Researcher: The target is an SH3 domain-containing protein from Actinomycetes: MSVDRIEATGPAERAEEVAPGSEEAVTTTAATAVRYYPVAPGVRLNVRSGPGTQYNVVRILAEGARVPIYCQTPGTTVTGPYGTSNIWDNVSNGEYVADAYVYTGHDGYVASRCL

The starting nanobody, numbered sequentially like the target, is: QLQLVESGGGLVQAGGSMRLSCAASGFSSIYPVGWHRQAPGKQRELVAKIAGNYIKYDDSVKGRFTISRDNTKNTVYLQMNSLKVEDTAVYYCAAEKGYKFSRKYYWGQGTQVTVSS

Computed backbone of the complex, before any changes:
């Protein structure tokens, strides 16, 4: 039973269709791609409608997710696997995750402040 | 002042159980807390960590050890079941202050766990 879940191979047929924005290297490319950062291993991370735990959860990232960071802004302080911080990452239009769960390899901001 | 005190160690037979406690004073309950262990001649290794809703175990203890936190007592526990001789070590509680690259560790004095066959 769990084999189907574990089978990232389950949809093996669609592996041939290229997924846009799949990048491993830490390279800032502003136009068509942004750097993607891994979410902490084993975590299903909440995506919120604003930079704080007071905002609604609008979706949940699966384990093993990688997220783009389009901009960053201060918000609610969160403790996660990488420590305690008030930094929030904009990962899609109007969608934010707590930076304490994202491995950026950097203490501070890795993208421009949000407007 | 920041202080971590481990307790609950001792001698136990293989297959047995033991619970370690880490009482923290001067630390906020939001800081990550982990249990580490160091066997003679070996490097100190992470056993289990709790940080907010995040919990991580070393592969060698998954299914046997459980980390938990009682915020009312500002205490973190490590329940150790199905103990093996290779679990013998000094167990240290550690709190992590700071963020990502600049994190600092604050350590307790350690408590000896000895598993006899």

Modeller: Every structure and binding effect here is a computer prediction, not a measurement.

Researcher: If the binder acquires histidine in place of Tyr31, which way does predicted binding move?

Modeller: Upward, most likely, and this variant becomes the incumbent, the best design so far. Neither residue at this CDR1 position makes steady contact with the target. The pose shifts and binder Asn53 meets target Ile6, so the benefit may be indirect.

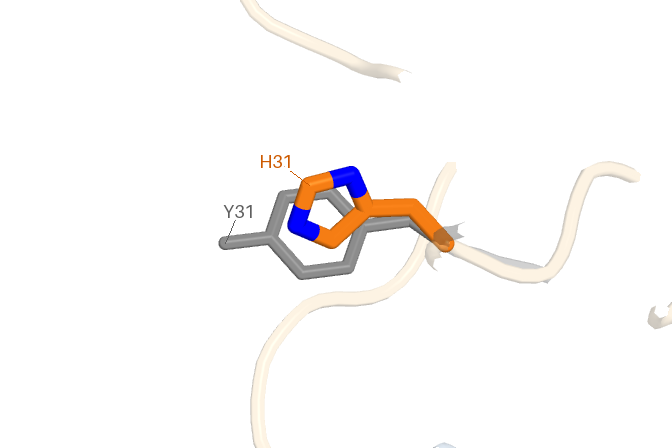
Histidine (orange) in place of binder Tyr31 (gray), with no target residue (blue in close-ups) near enough to be drawn. The close-ups each come from a single predicted structure, whose polar contacts are dashed; a bond that most other predictions lack is treated as absent in the text.

Researcher: Could aspartate in place of Asn53 give the binder a tighter hold?

Modeller: No, the predicted hold stays similar, so the incumbent stands. This CDR2 residue trades its contact with target Ile6 for a faint brush with target Thr79 and Tyr101.

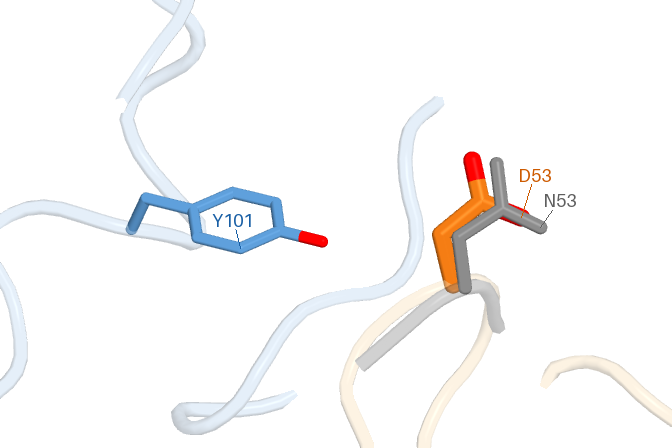
Aspartate in place of binder Asn53, with target Tyr101.

Researcher: Summarise the consequence of isoleucine in place of binder Tyr99.

Modeller: Greatly reduced binding is predicted. This CDR3 tyrosine lies against target Tyr82, Gly83, Thr84, Ser85, Ala100 and Asp107, and hydrogen-bonds to target Asp99 and the backbone of Asp99 and Ala100. Isoleucine yields no reliable pose, plausibly because it lacks both ring and hydroxyl.

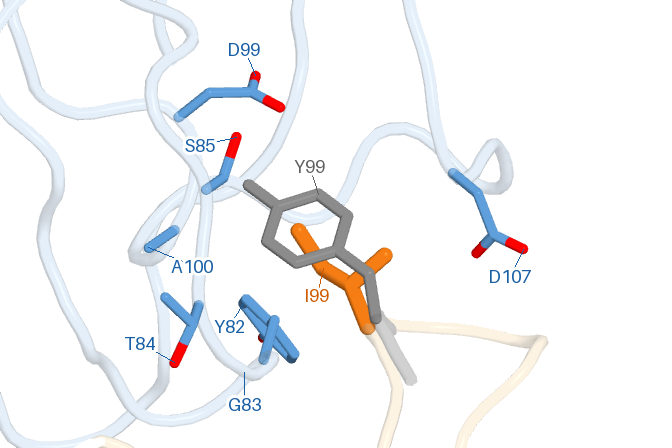
Isoleucine in place of binder Tyr99, with target Tyr82 to Ser85, Asp99, Ala100 and Asp107.

Researcher: Where would binding go with glutamate in place of binder Ser102?

Modeller: Downward, the prediction says. This CDR3 serine hydrogen-bonds to target Asp107 through both backbone and side chain. Glutamate still touches Asp107 but loses those bonds, and the like charges probably repel. Binder Phe101 also loses its backbone bond to that aspartate, and binder Asn53 leaves target Ile6.

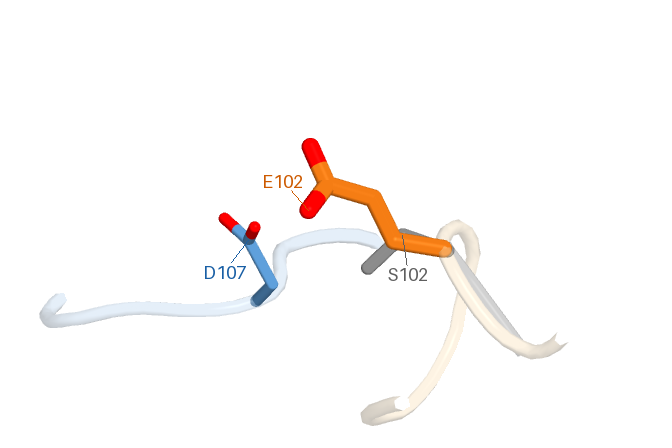
Glutamate in place of binder Ser102, with target Asp107.

Researcher: Could alanine in place of Ile30, together with aspartate in place of Asn53, tighten the binder's hold?

Modeller: Yes, a tighter hold is predicted, and both replacements are carried forward. Alanine keeps isoleucine's packing and backbone hydrogen bond with target Thr84, while position 53 leaves target Ile6 and grazes Tyr101. In the shifted pose, binder Pro32 meets target Gly83, and binder Arg103 forms a salt bridge with target Glu17. Aspartate alone changes little, which points to the alanine or to the combination.

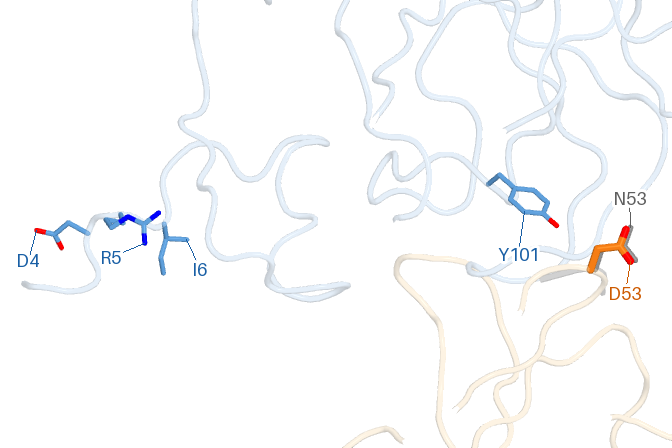
Aspartate in place of binder Asn53, with target Asp4, Arg5, Ile6 and Tyr101.

Researcher: Sum up the effect of isoleucine in place of binder Phe101.

Modeller: Enhanced binding is predicted, making this the incumbent. Isoleucine keeps the backbone hydrogen bond to target Asp107 and adds packing against target Gly105, although the salt bridge to target Glu17 goes. A compact, branched side chain may fit this loop better than a ring.

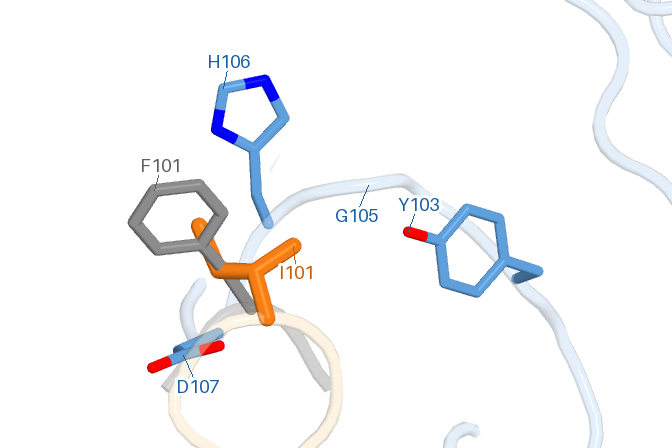
Isoleucine in place of binder Phe101, with target Tyr103, Gly105, His106 and Asp107.

Researcher: If this incumbent takes isoleucine in place of Tyr99, which way does binding move?

Modeller: Sharply downward, as modelled. Isoleucine reaches target Tyr82, Gly83 and Asp107, but loses tyrosine's hydrogen bonds and its packing with target Thr84, Ser85 and Ala100. Binder Pro32 also parts from target Gly83. Being hydrophobic is apparently not enough here.

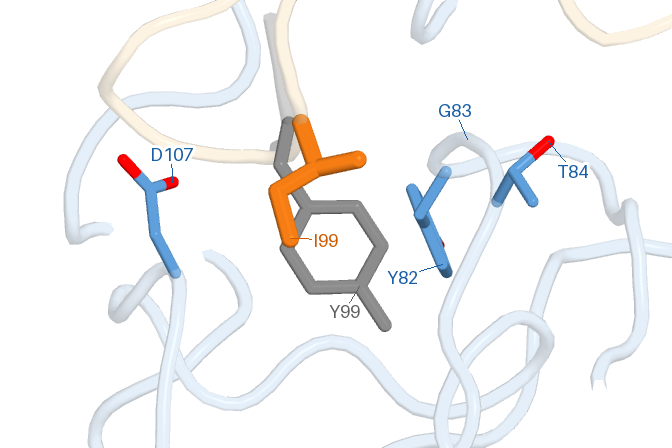
Isoleucine in place of binder Tyr99, with target Tyr82, Gly83, Thr84 and Asp107.

Researcher: Could lysine in place of Ile101 strengthen the binder's grip?

Modeller: No, a looser grip is expected, so isoleucine stays. The backbone bond to target Asp107 survives, but the contact with target Gly105 disappears. Lysine forms no salt bridge with that aspartate, so its charge seems to offer nothing for the lost packing.

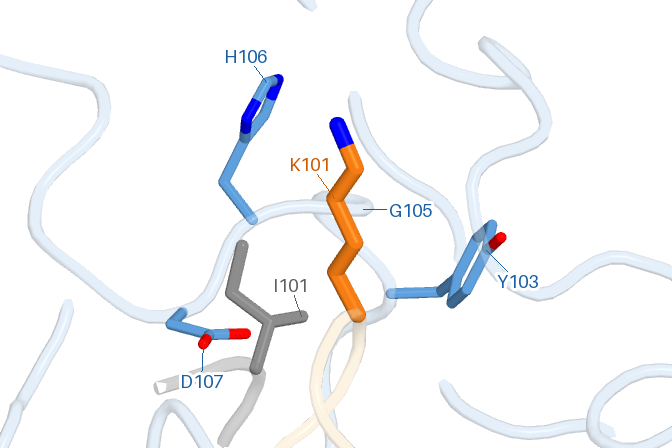
Lysine in place of binder Ile101, with target Tyr103, Gly105, His106 and Asp107.

Researcher: Summarise the trial with lysine in place of binder Ala30.

Modeller: Predicted binding is essentially unaltered, and alanine stays. Like alanine and isoleucine, lysine rests against target Thr84 and hydrogen-bonds to it through the backbone. That bond needs no particular side chain, which may explain the tolerance.

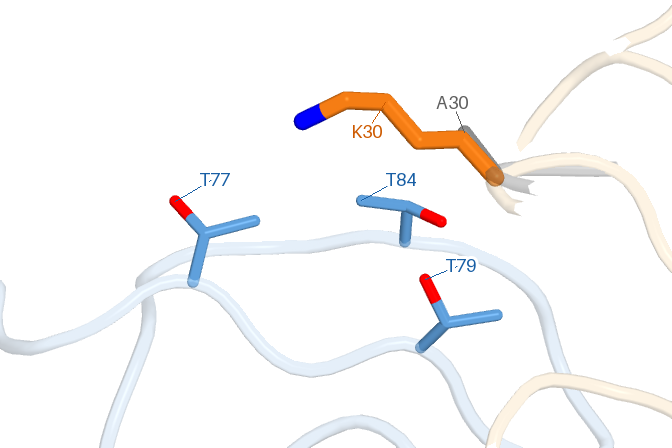
Lysine in place of binder Ala30, with target Thr77, Thr79 and Thr84.

Researcher: Which direction does binding take with aspartate in place of binder Tyr99?

Modeller: Steeply downward in the prediction, with no dependable pose. Aspartate is probably too short to reproduce tyrosine's packing and hydrogen bonds, and it would bring negative charge near the target's Asp99 and Asp107.

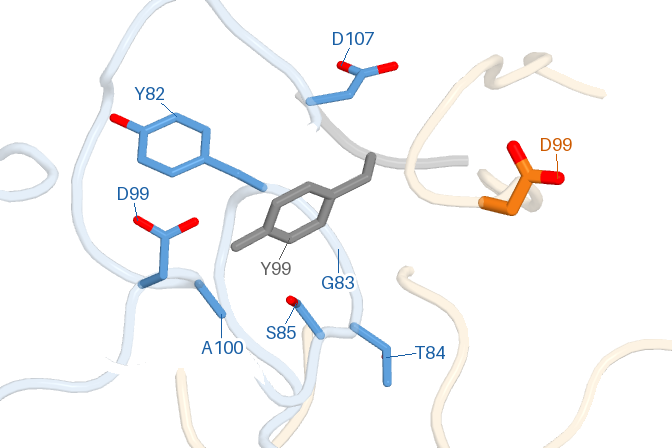
Aspartate in place of binder Tyr99, overlaid on the incumbent's pose, with target Tyr82 to Ser85, Asp99, Ala100 and Asp107.

Researcher: Could asparagine in place of Gly98 make the binder hold more tightly?

Modeller: No, the computed hold is far looser. Glycine only skims target Tyr82 and Gly83, yet the variant cannot be placed with confidence. CDR3 may need glycine's small size or backbone freedom to position the neighbouring Tyr99.

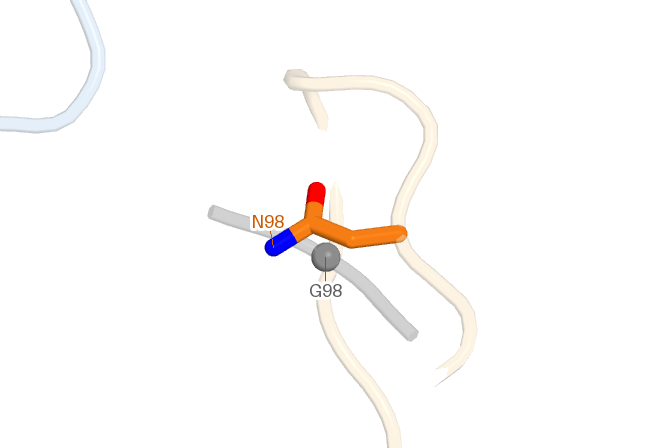
Asparagine in place of binder Gly98, overlaid on the incumbent's pose, with no target residue near enough to be drawn.

Researcher: What is the consequence of aspartate in place of binder Glu96?

Modeller: Much reduced binding is predicted, and no convincing pose emerges. Glutamate makes only glancing contact with target Pro81, so the contacts do not explain this. The charge is unchanged, so perhaps glutamate's extra length supports the shape of CDR3.

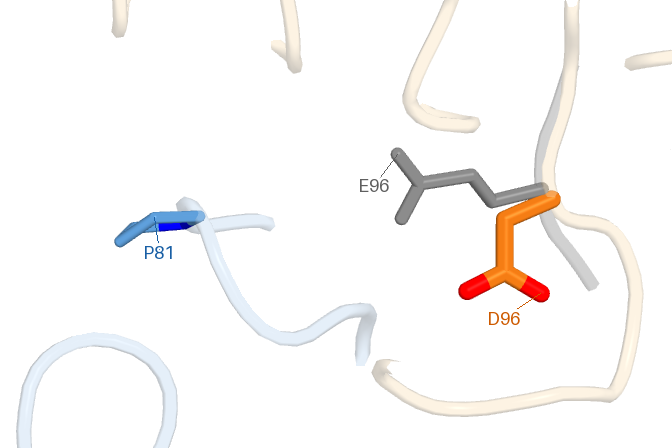
Aspartate in place of binder Glu96, overlaid on the incumbent's pose, with target Pro81.

Researcher: Suppose the incumbent acquires methionine in place of Lys49 and threonine in place of Ser102. Where does binding go?

Modeller: Far downward, by the prediction, with no trustworthy pose. Methionine cannot make lysine's hydrogen bond to the backbone of target Pro81. Threonine keeps a hydroxyl, but its extra methyl might disturb the bonds serine makes to target Asp107. Neither replacement is tried alone, so the loss cannot be assigned.

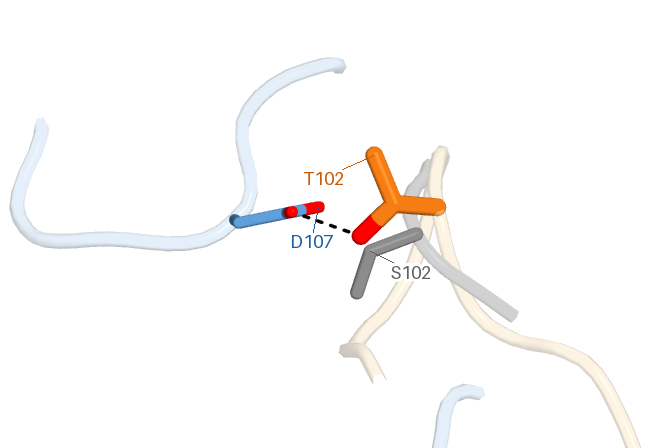
Threonine in place of binder Ser102, with target Asp107.

Researcher: Could histidine in place of Tyr99 give the binder a firmer hold?

Modeller: No, a much looser one is predicted. Of tyrosine's contacts, histidine keeps only the packing with target Asp107. Binder Ile101 gains contact with target His106, but binder Pro32 and Lys100 lose their packing with target Gly83 and Asp99, respectively. The smaller ring probably cannot span the site.

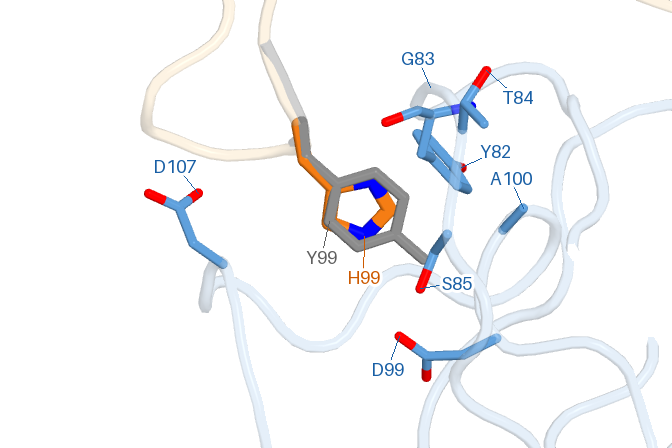
Histidine in place of binder Tyr99, with target Tyr82 to Ser85, Asp99, Ala100 and Asp107.

Researcher: Sum up the trial with tyrosine in place of binder Ala51.

Modeller: Predicted binding is greatly reduced. This CDR2 alanine sits against target Gly80, whereas tyrosine meets target Thr77 and Thr84 in a different pose. There is probably no room for a ring so close to the target's backbone.

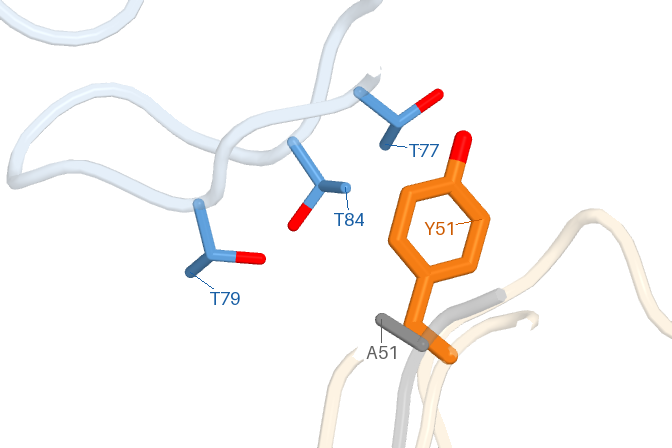
Tyrosine in place of binder Ala51, with target Thr77, Thr79 and Thr84.

Researcher: With asparagine in place of binder Pro32, which way does binding move?

Modeller: Downward, as computed, so proline stays. Asparagine exchanges proline's packing against target Gly83 for hydrogen bonds to the backbone of target Gly80 and Pro81. Proline's fit and rigidity may be worth more than those bonds.

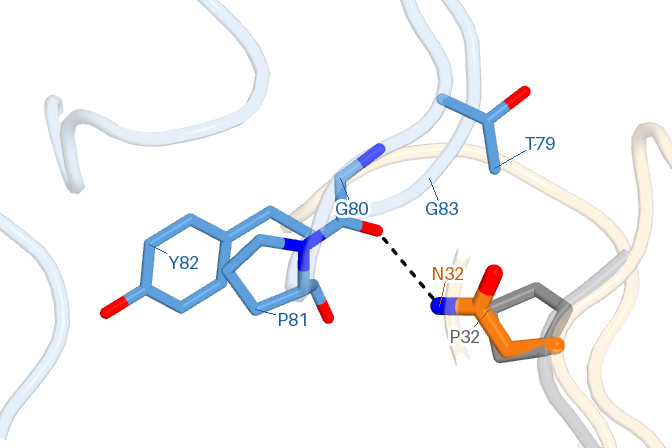
Asparagine in place of binder Pro32, with target Thr79 to Gly83.

Researcher: Which design is best overall?

Modeller: The one with alanine in place of Ile30, histidine in place of Tyr31, aspartate in place of Asn53 and isoleucine in place of Phe101. It has a confidently modelled interface and is predicted to bind far better than the start: QLQLVESGGGLVQAGGSMRLSCAASGFSSAHPVGWHRQAPGKQRELVAKIAGDYIKYDDSVKGRFTISRDNTKNTVYLQMNSLKVEDTAVYYCAAEKGYKISRKYYWGQGTQVTVSS

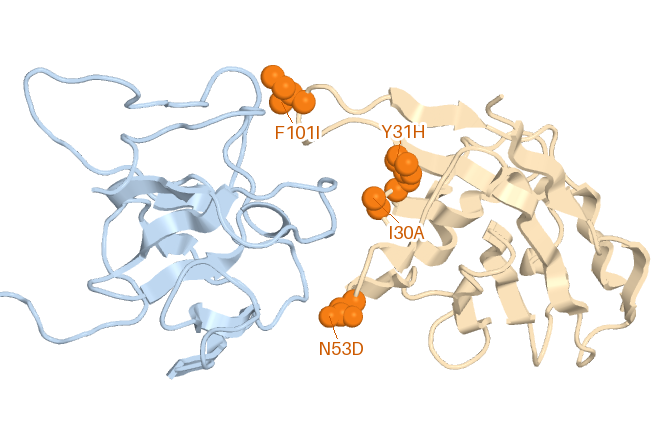
The final complex, with the target pale blue, the binder pale orange and the side chains that differ from the start as orange spheres.

Researcher: What does this target want from a binder?

Modeller: The predictions favor an interface carried by CDR3, with tyrosine at 99 for its ring and hydroxyl, compact hydrophobic isoleucine at 101 against target Gly105, and serine at 102 bonding to target Asp107. Binder Lys100, never varied, also looks central, pairing backbones with target Tyr82 and forming a salt bridge with target Asp99.

Along the target loop from Gly80 to Thr84, they favor the binder's small Ala51 and rigid Pro32, with its Lys49 and Tyr54 also in contact. Binder position 30 accepts alanine or lysine. They disfavor bulk at binder position 51, lysine at 101, negative charge at 102, and smaller side chains at 99. They also favor keeping binder Glu96 and Gly98, however little those residues touch the target.